# Sequence Changes in a Minibinder Against a Rhodanese-like Domain-Containing Protein

The target is a rhodanese-like domain-containing protein from Formosa; the sequence shown may be one domain of it.

Target sequence: MGLLDFLFRKQKRDIEHFKSKGAIILDVRTPKEYKKDHIIGSENVPIDQLQQKKSTLKKAQKPFIVCCASGVRSAKAVKFLLLNGIEATNGGSYKSLKKIL

Starting binder, a 74-residue minibinder: QLTLEEFEEMFEEALEAFDEPKDAVLVVIRYVFMLEVSEETLKEIVRKLKEFIKNNPFKEKEIEKLEKDIEDLQ

Every structure and every effect on binding described here comes from computer prediction, not from laboratory measurement.

## 1. E6I + L26Q + R30E

The first round changes three binder residues in the starting design, which serves as the baseline. Glu6, on helix 1, only grazes the target's Leu3. Leu26, on helix 2, rests against the target's Ser70. Arg30, also on helix 2, hydrogen-bonds to Gln11 and to the backbone of Ser70, and lies against Gly71.

With all three mutations in place, the modelled interface deteriorates, and the baseline stays as it was. Ile6 touches Leu3 as lightly as Glu6 did. Gln26 has only marginal contact with Ser70 and Val72. Glu30 keeps a hydrogen bond to Gln11, adds one to Asn90 and still lies against Gly71, but the bond to the Ser70 backbone is gone. A likely factor is the swap of a greasy side chain for a polar one at position 26, though the round cannot separate the three mutations.

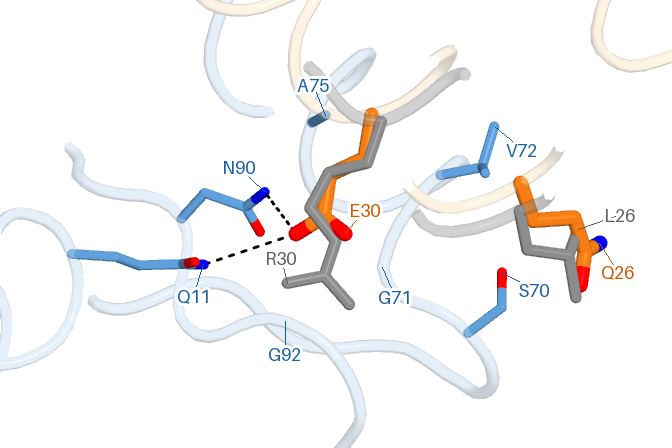
Close-up of R30E and L26Q, with the old side chains in gray, the new ones in orange and the target's residues, including Gln11, Ser70, Gly71 and Val72, in blue. In every panel, a dashed line is a polar contact in that particular model; the discussion ignores those that don't recur across predictions.

## 2. D69H

This round makes a single mutation on helix 4 of the binder. Asp69 sits against the target's Val72, placing a charged side chain beside a hydrophobic one.

The modelled interface improves, and D69H is carried forward into a new baseline. His69 holds the same contact with Val72, while the binder's Leu26 now reaches Val72 as well. Histidine has an aromatic ring and usually carries less charge than aspartate, which probably makes it a better neighbour for valine.

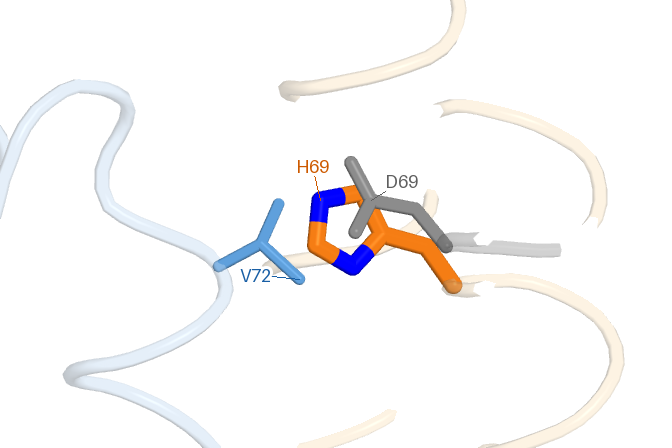
Close-up of D69H beside the target's Val72.

## 3. L2F + F18W + Y31R

Three binder positions change together. Leu2, in the loop before helix 1, grazes the target's Leu3. Phe18, in the loop after helix 1, packs against the target's Phe8. Tyr31, on helix 2, is buried among Leu4, Leu7 and Phe8 of the target and hydrogen-bonds to Gln11.

Computed binding goes down sharply, so the baseline is kept. The binder also settles in a different pose. Phe2 has no lasting contact with the target. Trp18 moves to Ala75, Lys76 and Lys79 and hydrogen-bonds to the backbone of Val72, while Arg31 bonds to the backbone of Ser70 and lies against Gly71. Arginine is charged and poorly suited to the greasy pocket that Tyr31 filled, which may contribute to the shift, but the three mutations cannot be told apart.

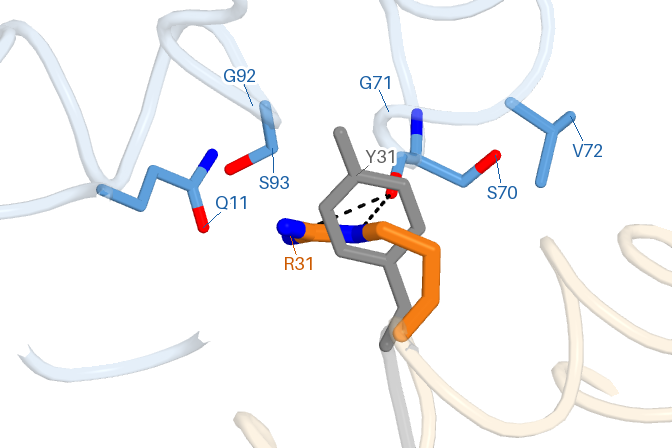
Close-up of Y31R, with the old binder laid onto the new pose, near the target's Gln11, Ser70, Gly71 and Val72.

## 4. D72R

The mutation reverses a charge near the end of helix 4. In the baseline, the binder's Asp72 packs on the target's Lys76 and forms a salt bridge with it.

The modelled interface deteriorates by a wide margin, and Asp72 stays. Arg72 packs on the target's Arg73 and lies close to both Arg73 and Lys76, all three positively charged. The binder's Leu26 also loses its contact with Val72. Repulsion between like charges, in place of a salt bridge, is the probable reason.

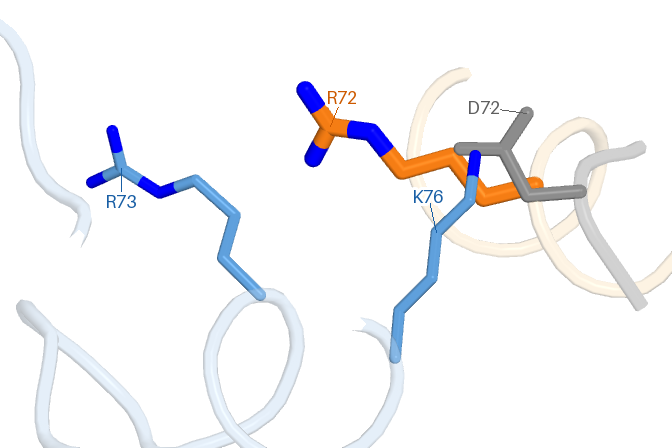
Close-up of D72R near the target's Arg73 and Lys76.

## 5. E13K

Another charge reversal, this time on helix 1. The binder's Glu13 packs against Gly2 and Leu4 of the target, and its side chain hydrogen-bonds to the backbone of Leu3, Leu4 and Asp5.

Computed binding falls steeply, and the baseline is unchanged. The model no longer places this variant on the target with any certainty, so no new contacts can be read for Lys13. Lysine has the opposite charge and lacks the carboxylate that Glu13 uses to hold this stretch of backbone, which probably accounts for much of the loss.

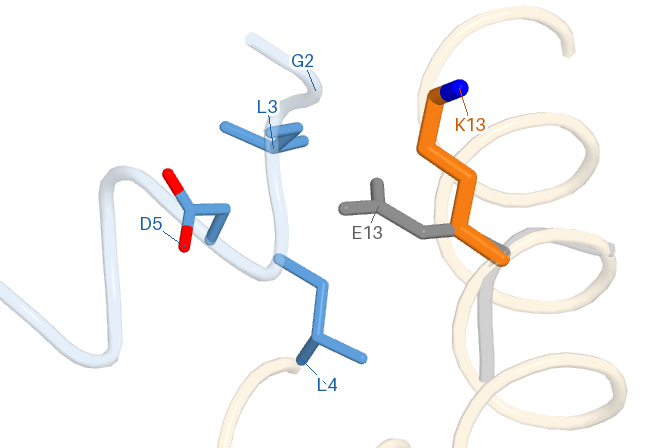
Close-up of E13K, with the variant laid onto the earlier design's pose, near the target's Gly2, Leu3, Leu4 and Asp5.

## 6. Y31F

Position 31 on helix 2 returns, now alone. The mutation removes only the hydroxyl group of Tyr31, which packs on the target's Leu4, Leu7 and Phe8 and hydrogen-bonds to Gln11.

The modelled interface improves, and Phe31 joins the baseline. It keeps all three hydrophobic contacts and gives up the bond to Gln11; elsewhere, the binder's Met34 gains contact with Val78 of the target. The hydroxyl may have cost more to bury among greasy side chains than its single hydrogen bond returned.

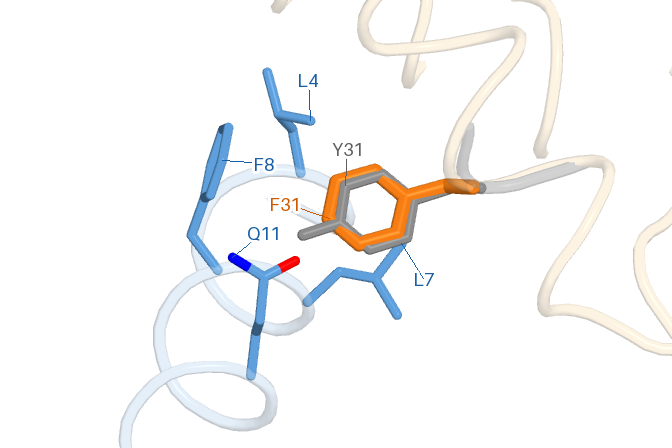
Close-up of Y31F near the target's Leu4, Leu7, Phe8 and Gln11.

## 7. L26I

Here a hydrophobic residue is exchanged for its isomer. In the current baseline, the binder's Leu26, on helix 2, packs on the target's Val72.

Computed binding goes down, and leucine is retained. Ile26 makes only slight contact with Ser70 and Val72. The two side chains are equally greasy and equal in size, so the difference probably lies in shape: isoleucine branches closer to the backbone and seems to fill this spot less well.

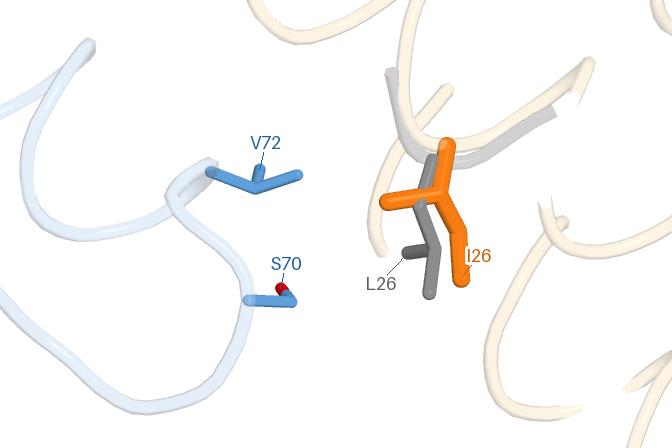
Close-up of L26I near the target's Ser70 and Val72.

## 8. E6D + E13M + F31H

This round combines three binder positions seen before. Glu6 grazes the target's Leu3; Glu13 packs on Gly2 and Leu4 and hydrogen-bonds to the backbone of Leu3, Leu4 and Asp5; Phe31 packs on Leu4, Leu7 and Phe8.

The result is a severe deterioration of the modelled interface, and none of the mutations is kept. The binder's placement becomes unreliable, leaving no contacts to interpret at any of the three sites. Met13 cannot form the hydrogen bonds of the Glu13 carboxylate, a plausible cause, but His31 may also contribute and the round does not divide the blame.

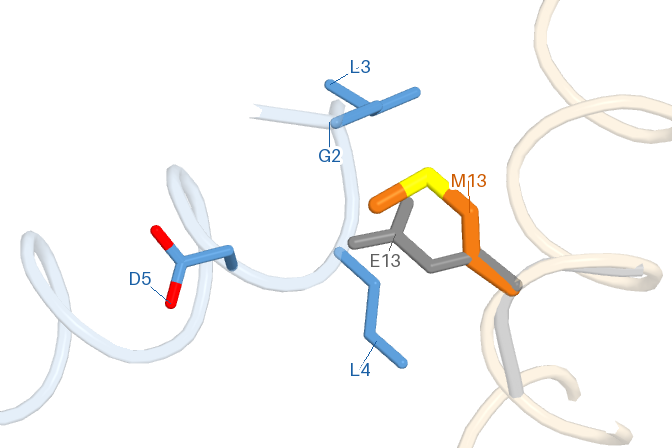
Close-up of E13M, with the variant laid onto the earlier design's pose, near the target's Gly2, Leu3, Leu4 and Asp5.

## 9. E6A + F33L + L35S

Again three binder residues change. Glu6 has its light touch on the target's Leu3. Phe33, on helix 2, packs against Val72, Ala75 and Lys76. Leu35, in the loop that follows, packs on Leu7.

Computed binding drops by a large amount, and the baseline stands. Ala6 still grazes Leu3. Leu33 keeps Ala75 and Lys76 but loses Val72, and Ser35 has no lasting contact with the target. The binder's Leu26 gains contact with Ser70, which does not make up the difference. Loss of hydrophobic surface at positions 33 and 35 is the likely explanation, with the share of each unknown.

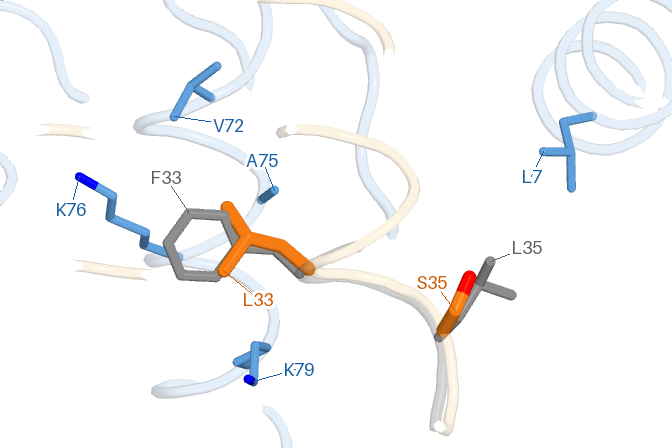
Close-up of F33L and L35S near the target's Leu7, Val72, Ala75 and Lys76.

## 10. V27T

The mutation puts a hydroxyl where valine has a methyl group. Val27, on the binder's helix 2, packs on Leu4 and Phe8 of the target.

The modelled interface barely changes, and the baseline keeps valine. Thr27 still packs on Phe8 but not on Leu4, while the binder's Arg30 picks up contacts with Phe8 and Val72. The two side chains are close in size and shape, which may be why the swap is tolerated.

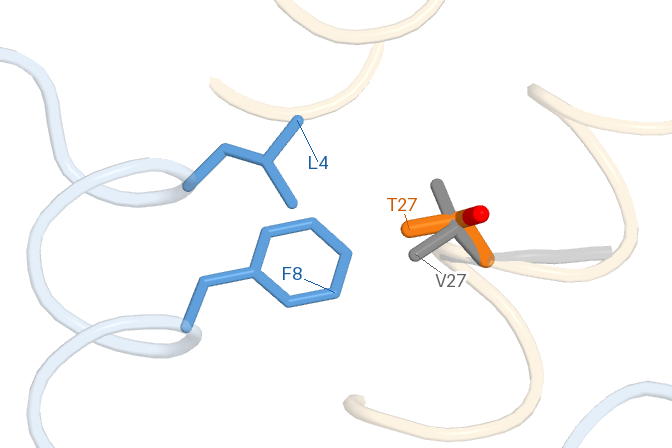
Close-up of V27T near the target's Leu4 and Phe8.

## 11. E6M + R30M + M34Q

Three binder positions change at once. Glu6 grazes the target's Leu3. Arg30 hydrogen-bonds to Gln11 and the Ser70 backbone and lies against Gly71. Met34, on helix 2, packs on Ala75, Val78 and Asn90.

The modelled interface improves, and all three mutations enter the baseline. Met6 now packs firmly on Leu3. Met30 gives up the hydrogen bonds of Arg30 but covers Val72 as well as Gly71. Gln34 keeps Ala75 and Asn90, adds a hydrogen bond to Asn90 and leaves Val78. Elsewhere, the binder's Leu26 gains Ser70 and Val27 loses Leu4. Better matching of greasy with greasy and polar with polar is a reasonable reading, but no single mutation can claim the gain.

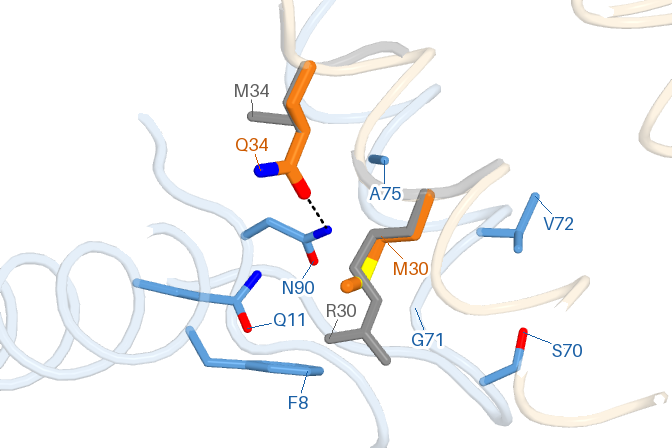
Close-up of R30M and M34Q near the target's Gln11, Gly71, Val72, Ala75 and Asn90.

## 12. F18Y

A hydroxyl is added to the loop residue Phe18, which packs on the target's Phe8.

Computed binding holds steady, and phenylalanine remains in the baseline. Tyr18 touches Phe8 only lightly, but the binder's Met30 now reaches Phe8 and its Asp72 packs on Lys76. These new contacts may offset the weaker one.

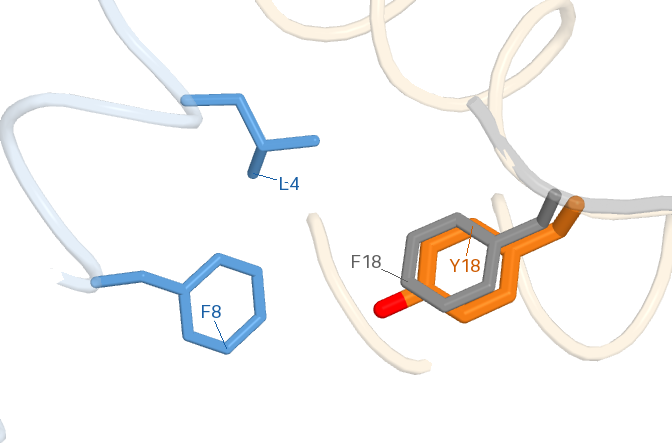
Close-up of F18Y near the target's Leu4 and Phe8.

## 13. V27T

The mutation of round 10 is repeated on the newer baseline, where the binder's Val27 packs on the target's Phe8 alone.

Once more the modelled interface is essentially unchanged, and valine stays. Thr27 keeps the contact with Phe8, and Asp72 of the binder packs on Lys76. The similar size of the two side chains again seems enough to explain the tolerance.

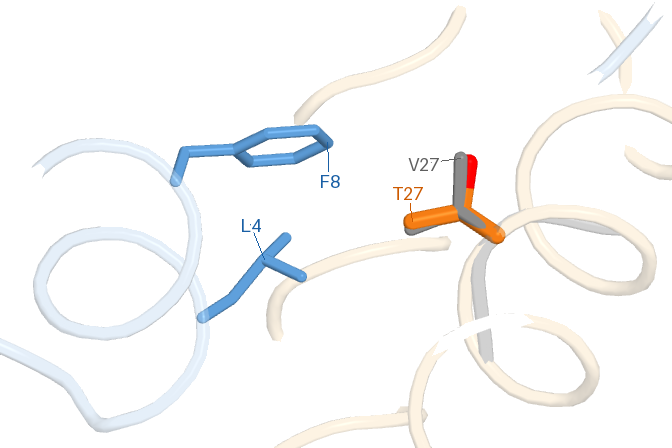
Close-up of V27T in the newer baseline, near the target's Leu4 and Phe8.

## 14. M6R

On helix 1, the binder's Met6, which packs on the target's Leu3, gives way to a long, charged side chain.

Computed binding stays about level, and Met6 is kept. Arg6 also packs on Leu3, probably through the carbon chain that precedes its charged end. Elsewhere, the binder's Lys68 comes near the target's Lys76, a pairing of like charges.

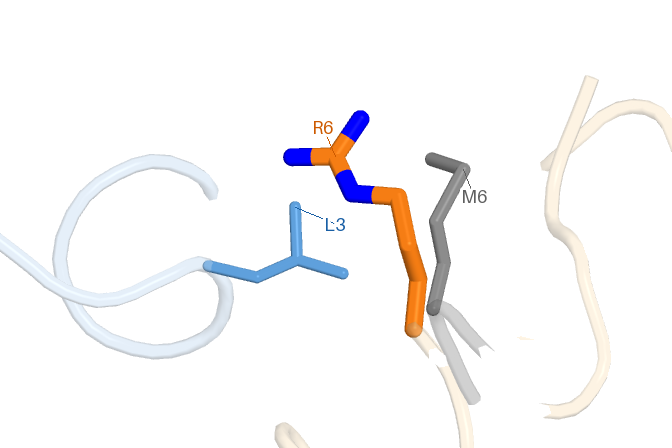
Close-up of M6R near the target's Leu3.

## 15. M30L

One hydrophobic residue replaces another on helix 2. The binder's Met30 packs on the target's Gly71 and Val72.

The modelled interface deteriorates, so methionine stays. Leu30 makes the same two contacts. Around it, the binder's Val27 gains Leu4 and Asp72 packs on Lys76, while Leu26 loses Ser70. These contacts do not clearly explain the decline.

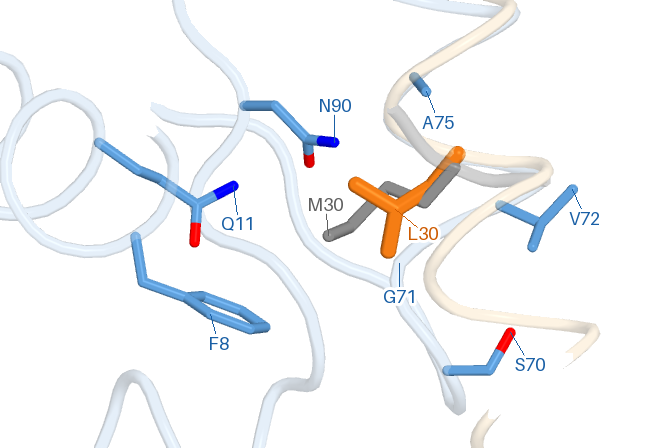
Close-up of M30L near the target's Gly71 and Val72.

## 16. F18M

Loop position 18 of the binder changes again, from an aromatic ring to a flexible, unbranched side chain. Phe18 packs on the target's Phe8.

There is no meaningful change in computed binding, and the baseline is kept. Met18 still packs on Phe8, and the binder's Asp72 packs on Lys76. Both residues are large and greasy, which is probably all this contact needs.

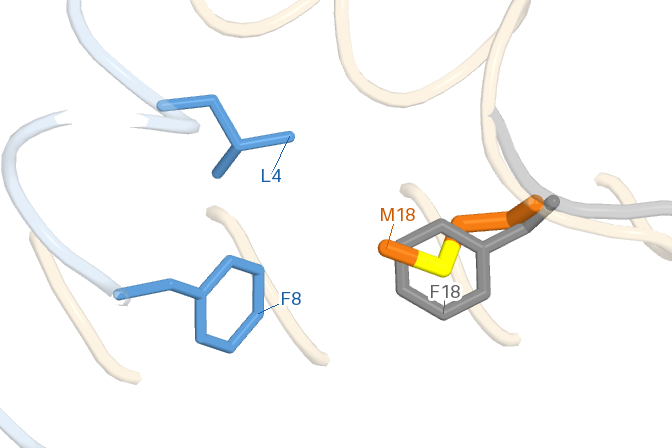
Close-up of F18M near the target's Leu4 and Phe8.

## 17. F31L

The mutation takes the aromatic ring from position 31 on helix 2, where the binder's Phe31 packs on Leu4, Leu7 and Phe8 of the target.

Computed binding goes down heavily, and Phe31 remains. Leu31 holds on to Leu7 but loses Leu4 and Phe8; a new contact between the binder's Asp72 and Lys76 does not compensate. Leucine is hydrophobic too, so the missing size and flat ring are the likely problem.

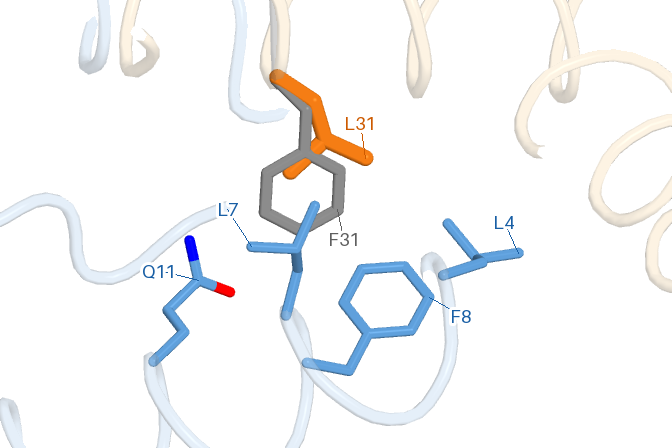
Close-up of F31L near the target's Leu4, Leu7, Phe8 and Gln11.

## The final design

The best design overall is the baseline set in round 11. It carries D69H, Y31F, E6M, R30M and M34Q, and its computed binding is far better than that of the starting design.

Final binder: QLTLEMFEEMFEEALEAFDEPKDAVLVVIMFVFQLEVSEETLKEIVRKLKEFIKNNPFKEKEIEKLEKHIEDLQ

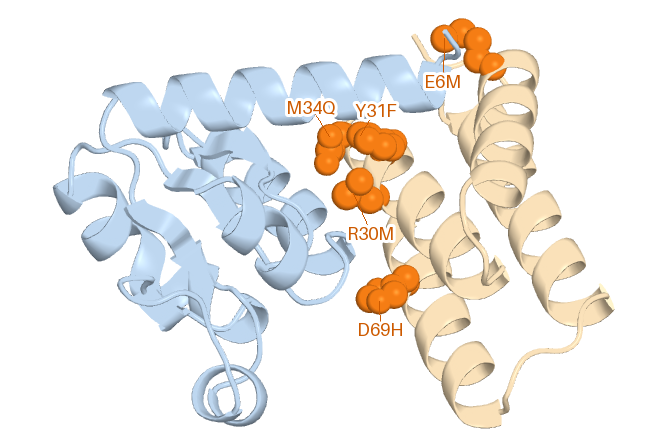
The whole final complex, with the target in pale blue, the binder in pale orange and the side chains that differ from the start as orange spheres.

## What this target wants from a binder

The predictions favor a greasy centre flanked by well-placed acids. Position 31 matters most clearly: it needs a large, nonpolar aromatic residue against the target's Leu4, Leu7 and Phe8. Phenylalanine is predicted to beat tyrosine and, by a wide margin, leucine; arginine and histidine appear only in combinations that fare badly.

Glu13 should stay, since its side chain holds the backbone of Leu3, Leu4 and Asp5. Lysine there is heavily penalized, and methionine belongs to a failed combination. Asp72 should also stay, opposite the basic Lys76 and Arg73, where a positive charge is strongly disfavored.

Around Val72, the predictions favor leucine at position 26, histidine over aspartate at 69, and methionine over leucine at 30. Large hydrophobic residues at 33 and 35 look worth keeping, though their replacements were tested only together. Gln34 matches Asn90 and Met30 covers Val72, but both arrived in one favorable combination with Met6, so their separate values remain open.

Other positions are more forgiving. Valine and threonine are nearly equal at 27, as are phenylalanine, tyrosine and methionine at 18, and methionine and arginine at 6. What the predictions advise against is polar or charged side chains in the pocket around position 31, lost hydrophobic cover, and reversed charge at 13 or 72.